User: The target is a gamma-glutamylcyclotransferase family protein from an unclassified Limnohabitans.

Target sequence: MSKIVSVFFYGSFMRPEVLAKSAVHPAKFEVAKLNGYDIALDPHANIFPHPMTCVYGILIRASHAELDRLYGVKGVGVFLPEAVLVTVNDTHWVPALCFIPPSRNLQGPDTAYLERLIEAAHLRGLPQDYIARLERFRANKKSPPVRRAQSPRKT

Starting minibinder: MSLEVKAMLKALQFLTAELEGFRSDDEATEQELKNLLKSATIGRDDAQENIDNTDDPEEIKVFSEALQDFKEIIVMLEAKIAKKQAQ

Computed backbone of the complex, before any changes:
């Protein structure tokens, strides 16, 4: 049988109806925090290393087959798996997989996506101050490019 | 190295660093130690699950070493908690 892993979702897969379309029915979820990352909407949720900030999402248990169904849907785009530690209830750490787009884009937020993300964040009970951070993307500003997981270069 | 191994080793490295940071008996509260114990218990159970779900001898070796390390961390945390409860 497929191995079950902990996975951290911060975007569209926080929406129960999106999970259900791929026959993914988690028995439970936990609100979780990924420290040392920030979030952008360019045009969809994209996270990147950034000290002194965090990203909230949900932690669920899923098989690799379920993950393949979720990330194999046409239009989802390219995501690369990462090993992360997330905090649950500010009390303990859980090792998890997190799927992250390989690069940032110059596009501004997709408005319809952003409203669905905010709705999902409310539904999942993410902290209100984090939801306020997501709401700031409604300003429709083009962000400067931010390079993901890039080591500093010295010449 | 699989992503599950990488996540497991991150958890183990984190717990080891936290325990080294609590070298003084007064630096951690009982609740902080209980939180770490829960994290170590999750790591132990995840390591065992990975051992049970792979046929790769290298993965079995790495997960078995991590399993043993988590067990040792659990024993140390239980002792620190018992000491706190006796104070």
């Amino acid at each position: 049988m497929s191995k079950i892993v902990s996975v951290f979702f911060y975007g569209s897969f926080m929406r129960p109806e999106v999970l259900a379309k791929s026959a993914v029915h988690p028995a439970k979820f936990e609100v979780a925090k990924l420290n040392g990352y920030d979030i952008a909407l360019d045009p969809h949720a994209n996270i990147f290393p950034h000290p002194m900030t965090c990203v909230y999402g949900i932690l669920i248990r899923a098989s690799h087959a379920e993950l393949d169904r979720l990330y194999g849907v046409k239009g989802v785009g390219v995501f690369l798996p990462e090993a992360v530690l997330v905090t649950v209830n500010d009390t303990h750490w859980v090792p998890a997989l997190c799927f992250i787009p390989p690069s940032r884009n110059l596009q501004g937020p997709d408005t319809a996506y952003l409203e669905r993300l905010i709705e999902a964040a409310h539904l999942r009970g993410l902290p209100q101050d984090y939801i306020a951070r997501l709401e700031r993307f409604r300003a429709n500003k083009k962000s400067p490019p931010v390079r993901r997981a890039q080591s500093p270069r010295k010449t | 190295m699989s992503l599950e191994v990488k996540a497991m080793l991150k958890a183990l490295q984190f717990l080891t660093a936290e325990l080294e940071g609590f070298r003084s008996d007064d630096e951690a509260t009982e609740q902080e130690l209980k939180n770490l114990l829960k994290s170590a218990t999750i790591g132990r159970d995840d390591a065992q699950e990975n051992i049970d779900n792979t046929d790769d001898p290298e993965e079995i070796k790495v997960f078995s070493e991590a399993l043993q390390d988590f067990k040792e961390i659990i024993v140390m945390l239980e002792a620190k908690i018992a000491k706190k409860q006796a104070q």

Reply: Every structure and outcome here is a model's prediction, untested by experiment.

User: Binder Glu4 lies against target Lys3 and Val5 and hydrogen-bonds to His64. Does aspartate in its place do anything to binding?

Reply: Yes, it is predicted to weaken it, so the starting design remains the parent. No reliable pose emerges; the shorter side chain may fall short of His64.

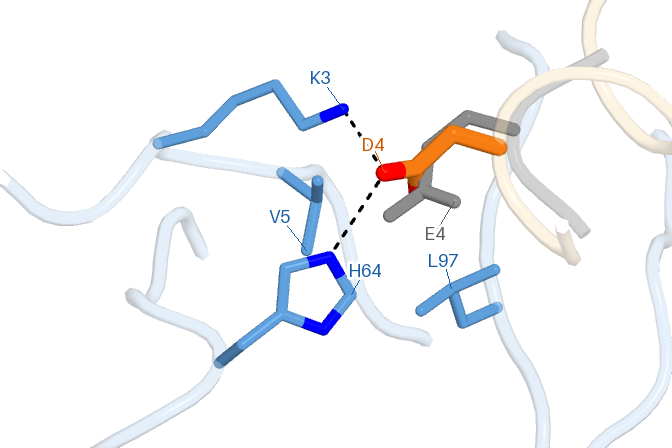
Aspartate at binder position 4 near target Lys3, Val5 and His64, with the old side chain gray, the new orange and the target blue. In every panel, a dashed line is a polar contact in that particular model; only those that persist from model to model count as bonds in the text.

User: Glu49 forms a salt bridge with target Arg61. Is aspartate in place of Glu49 better, worse or a tie?

Reply: A predicted tie, so it is not kept. Aspartate only grazes Arg61, suggesting that this bridge contributes little.

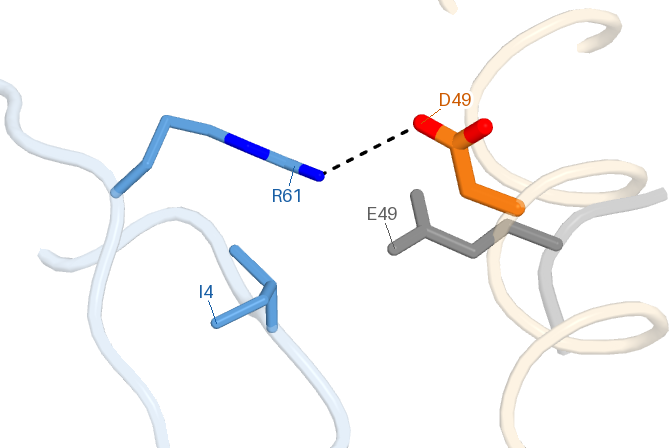
Aspartate at 49 near target Ile4 and Arg61.

User: Ala7 touches target Ala83 and Pro95, Ala11 grazes Leu85 and Pro95, and Lys38 meets His92. With leucine in place of Ala7 and arginine in place of both Ala11 and Lys38, would binding be poorer?

Reply: Yes, poorer in the model, with no dependable pose, so the parent stays. Larger side chains may crowd the first helix off the target, though no single substitution can be blamed.

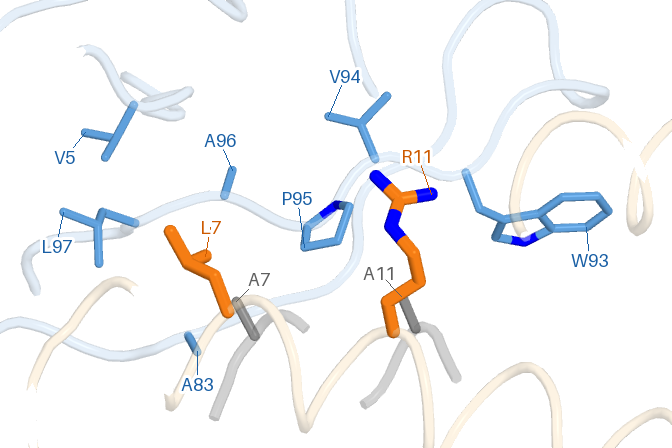
Leu7 and Arg11 near target Ala83 and Pro95.

User: Asp46 only brushes target Arg61 and Pro95. What would you expect from asparagine in its place?

Reply: Probably no change in binding, and the parent stands. Asparagine makes no lasting contact, but there was little to lose.

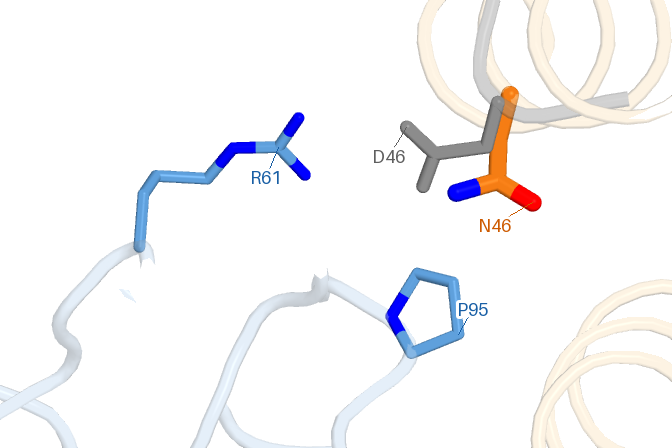
Asparagine at 46 near target Arg61 and Pro95.

User: Glu32 has no steady contact, Asn35 touches target Thr91, and Asn50 hydrogen-bonds to target Lys3. Is lysine in place of Glu32, with phenylalanine in place of both asparagines, likely to strengthen binding?

Reply: Yes, the predicted gain is large, and this becomes the parent. Phe35 spreads over target Thr87 and Asp90 through Trp93, Phe50 meets Val5, and Lys32 stays clear. Binder Leu15 also reaches Trp93. The rings plausibly bury more surface, but this round cannot apportion the credit.

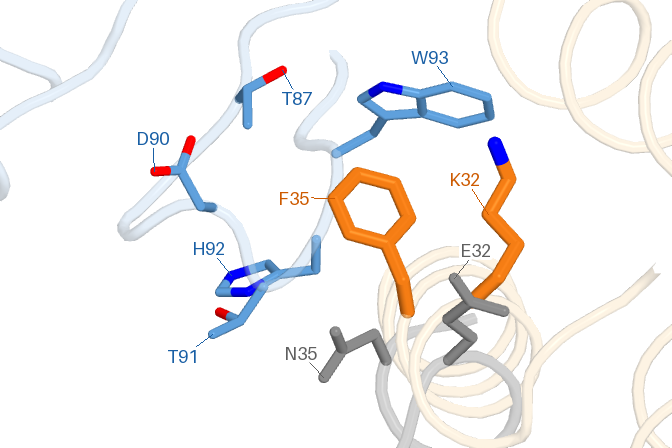
Phe35 and Lys32, with target Thr87 and Asp90 through Trp93.

User: Does valine in place of Phe35, the ring covering that stretch, affect binding?

Reply: Yes, it greatly weakens predicted binding, so Phe35 stays. Valine keeps target Thr91, His92 and Trp93 but misses Thr87 and Asp90, and binder Leu15 loses Trp93. The ring's breadth seems to matter.

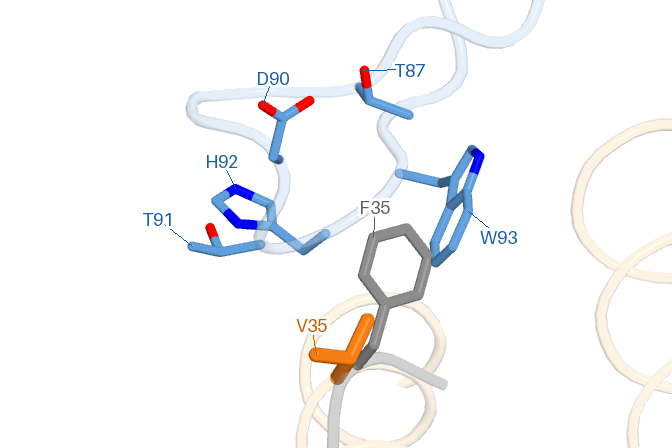
Valine at 35, with target Thr87 and Asp90 through Trp93.

User: Leu3 rests on target Pro81, Glu82 and Leu97. How would you rate alanine in its place?

Reply: Far better in the model, making it the parent. Ala3 touches only Pro81 and the pose shifts: binder Glu4 moves onto target Pro81 and Phe99, near the like-charged Asp68. Leucine's bulk may have prevented this seating.

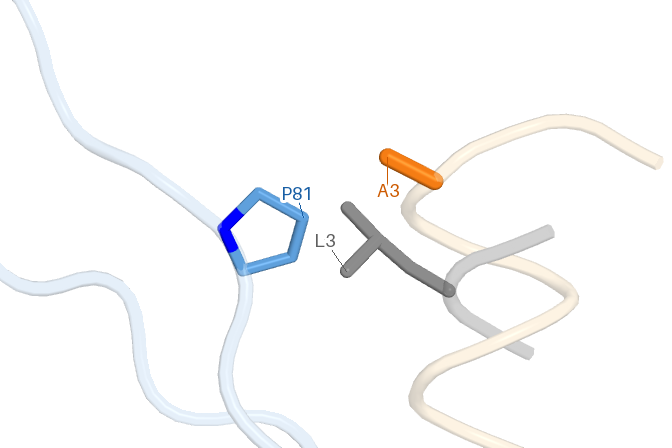
Alanine at 3 beside target Pro81, with the old binder overlaid on the new pose.

User: Leu19 and Ser39 touch target Trp93, the serine hydrogen-bonding to its backbone, and Phe50 now meets target Lys3. Suppose isoleucine replaces Leu19 and Phe50, and aspartate replaces Ser39. Would binding suffer?

Reply: No, it is modelled as about as good, and the parent stays. Asp39 keeps the backbone bond and adds one to His92, while Ile50 still meets Lys3. Ile19 loses Trp93, as do binder Phe22 and Leu36, so gains and losses may cancel.

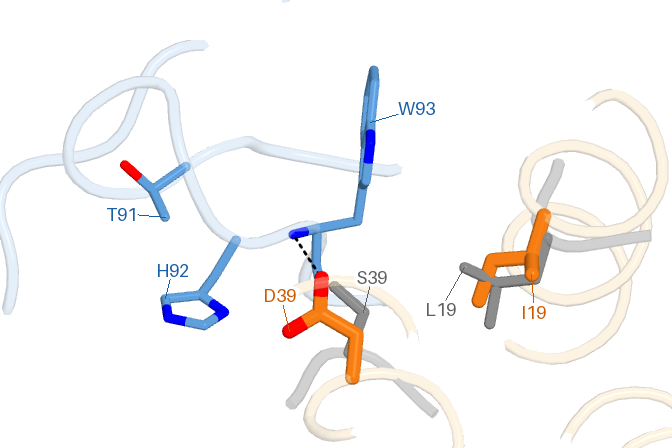
Asp39 and Ile19 near target Thr91, His92 and Trp93.

User: Leu15 sits against target Leu85, Trp93 and Pro95, Ser39 bonds to Trp93's backbone, and Asp46 now pairs with Arg61. What should tyrosine in place of Leu15, isoleucine in place of Ser39 and tryptophan in place of Asp46 do?

Reply: Probably weaken binding greatly, so they are dropped. No convincing pose is found. All three add bulk, and two remove polar partners; either effect could be responsible.

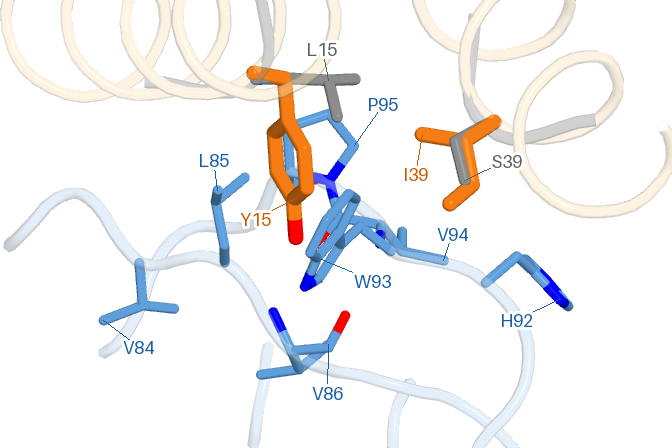
Tyr15 and Ile39 overlaid on the parent's pose, near target Leu85, Trp93 and Pro95.

User: Glu4 contacts target His64, Pro81 and Phe99, Glu18 lies on Leu85 and Trp93, and Phe50 on Lys3. Are glutamine in place of Glu4, alanine in place of Glu18 and glutamate in place of Phe50 likely to help?

Reply: No, they probably weaken binding severely, and the parent holds. The pose becomes uncertain, perhaps because packing at 18 and 50 is stripped away.

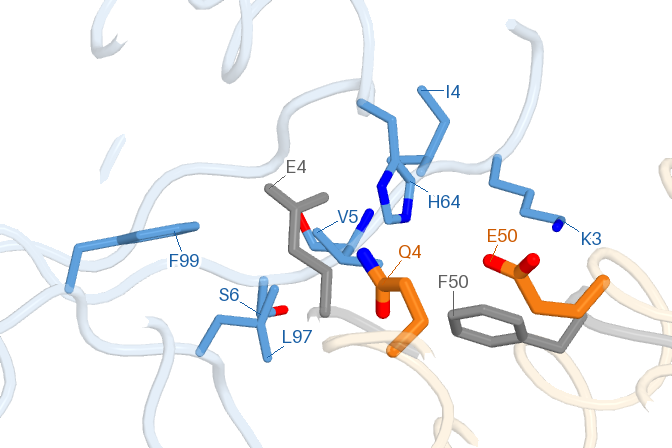
Gln4 and Glu50 overlaid on the parent's pose, near target Lys3, Val5 and His64.

User: Glu4 and Phe50 have those same partners, and Ala11 nestles against target Ala83 and Pro95. Does binding change with proline in place of Glu4, glutamate in place of Ala11 and methionine in place of Phe50?

Reply: Yes, it is predicted to weaken sharply, with no trustworthy pose, so none is kept. Proline may disturb the helix, and glutamate may force a charge into a tight nonpolar spot.

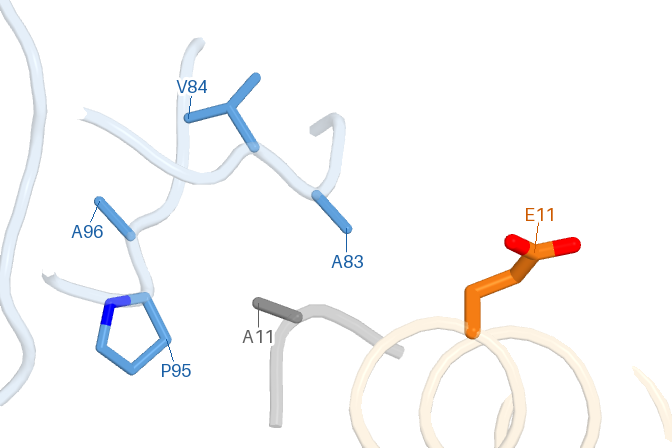
Glu11 overlaid on the parent's pose, near target Ala83 and Pro95.

User: Take tryptophan in place of Phe50, which lies against target Lys3. Better, worse or a tie?

Reply: Far worse by prediction, so Phe50 stays. Tryptophan touches both Lys3 and Val5, but binder Glu4 leaves target Pro81 and Phe99 for Val5 and Leu97. The bigger ring may push the binder back toward its earlier seating.

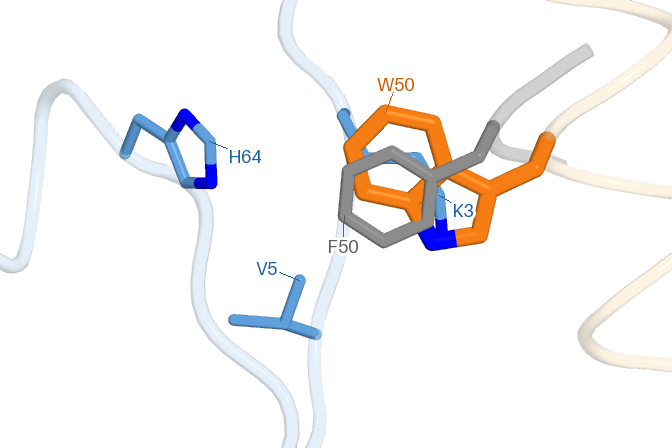
Tryptophan at 50 near target Lys3, Val5 and His64.

User: Glu4 bonds to target His64 near Asp68, Met8 touches Val5, Pro95 and Leu97, and Phe14 covers Ala83 and Leu85. Would leucine in place of Glu4, threonine in place of Met8 and lysine in place of Phe14 make a poorer binder?

Reply: No, a better one in the model, and it becomes the parent. Leu4 fits against target His64, Leu67, Pro81 and Phe99, Thr8 touches Val5 and takes over the His64 hydrogen bond, and Lys14 keeps phenylalanine's partners. Plausibly, leucine suits this largely nonpolar patch and removes repulsion from Asp68.

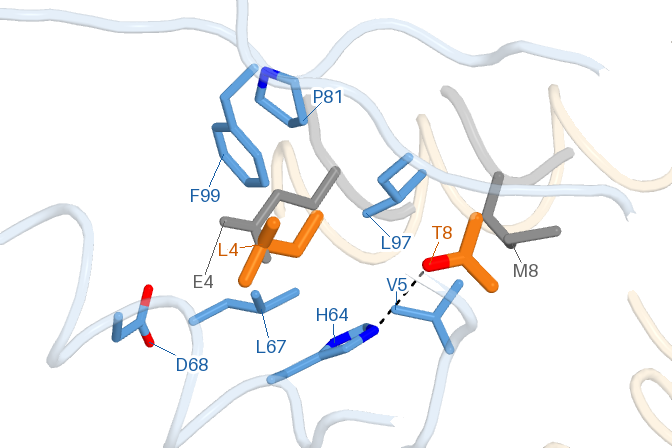
Leu4 and Thr8 near target Val5, His64, Leu67, Asp68, Pro81 and Phe99.

User: Leu19 leans on target Trp93. What do you expect from valine in its place?

Reply: Probably no effect on binding, so Leu19 remains. Valine hardly reaches Trp93, but other binder residues still cover that ring, which may explain the tolerance.

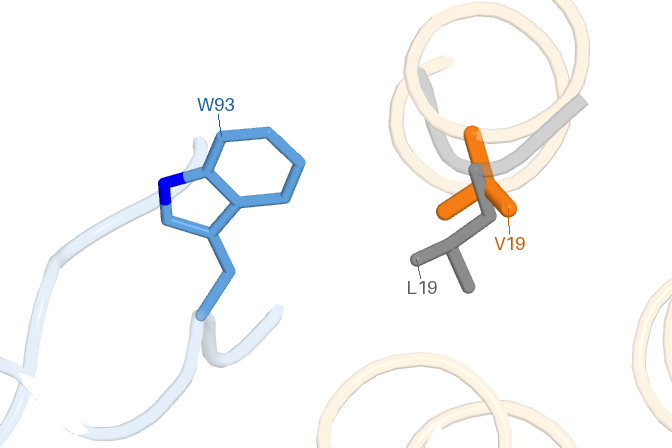
Valine at 19 beside target Trp93.

User: Ala11 meets target Ala83 and Pro95, Leu19 meets Trp93, and Glu59 forms a salt bridge with Lys3. Is binding likely to improve with arginine in place of Ala11, phenylalanine in place of Leu19 and histidine in place of Glu59?

Reply: No, it is predicted to be far weaker, without a settled pose, and the parent stays. Each variant with a long, charged residue at 11 has lost ground, suggesting limited room, though other substitutions always came along.

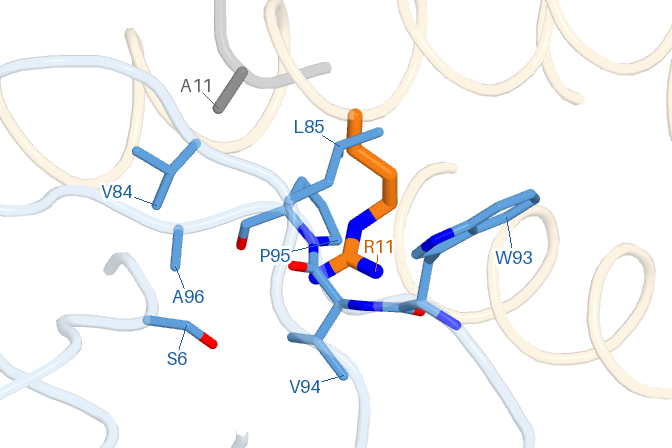
Arg11 overlaid on the parent's pose, near target Leu85, Trp93 and Pro95.

User: Leu4 fills the patch by target Leu67 and Phe99, Ala7 touches Pro81 and Leu97, and Leu15 meets Leu85, Trp93 and Pro95. Do glutamate in place of Leu4, proline in place of Ala7 and methionine in place of Leu15 alter binding?

Reply: Yes, they weaken predicted binding and are dropped. Glu4 retains only His64, Pro7 only Pro81, and binder Thr8 loses its hydrogen bond. Met15 keeps leucine's partners, so the trouble probably lies at 4 or 7.

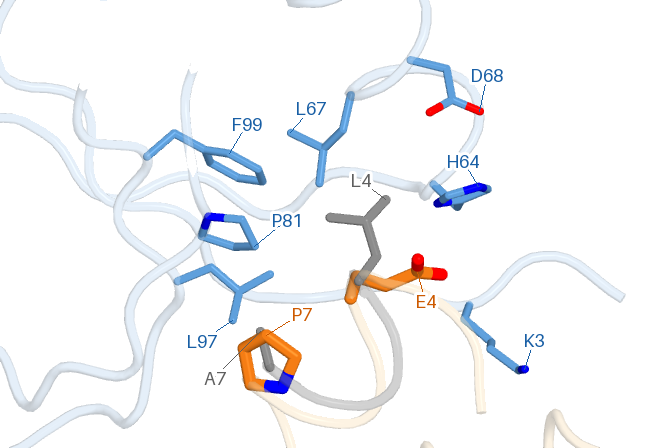
Glu4 and Pro7 near target His64, Leu67, Pro81, Leu97 and Phe99.

User: Lys14 lies along target Ala83 and Leu85. How does phenylalanine in its place rate?

Reply: A predicted tie, so Lys14 stays. The contacts are the same, suggesting that the earlier gain came from Leu4, Thr8 or both.

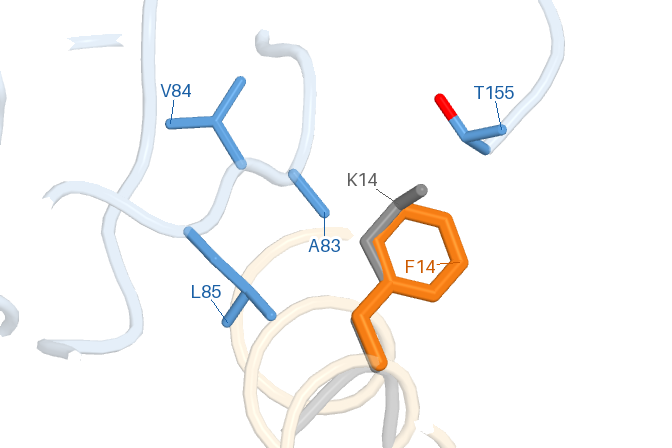
Phenylalanine at 14 near target Ala83, Val84 and Leu85.

User: Which design is best overall, and what does this target want?

Reply: The best carries Ala3, Leu4, Thr8, Lys14, Lys32, Phe35 and Phe50. It has a confidently modelled interface and is predicted to bind far better than the start.

Final sequence: MSALVKATLKALQKLTAELEGFRSDDEATEQKLKFLLKSATIGRDDAQEFIDNTDDPEEIKVFSEALQDFKEIIVMLEAKIAKKQAQ

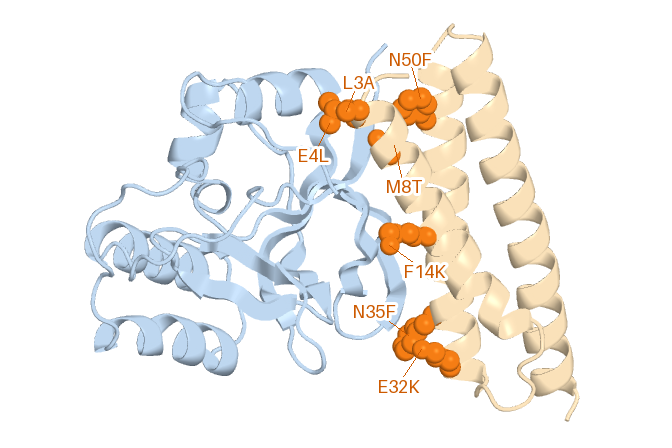
The final complex, target pale blue and binder pale orange, with changed side chains as orange spheres.

On the binder's first helix, the predictions favor a small residue at 3, leucine at 4 against target Leu67, Pro81 and Phe99, and threonine at 8 bonding to His64, the last two supported only as a pair. They also favor keeping alanines at 7 and 11 and leucine at 15 against target Leu85, Trp93 and Pro95.

On the second helix, they favor a broad ring at 35 by target Thr91, a small polar residue at 39 for Trp93's backbone, and a hydrophobe smaller than tryptophan at 50. Positions 14, 19 and 49 tolerate some change.

They disfavor valine at 35 and aspartate at 4 and, less certainly because the substitutions came in groups, prolines in the first helix and bulk or charge at 11.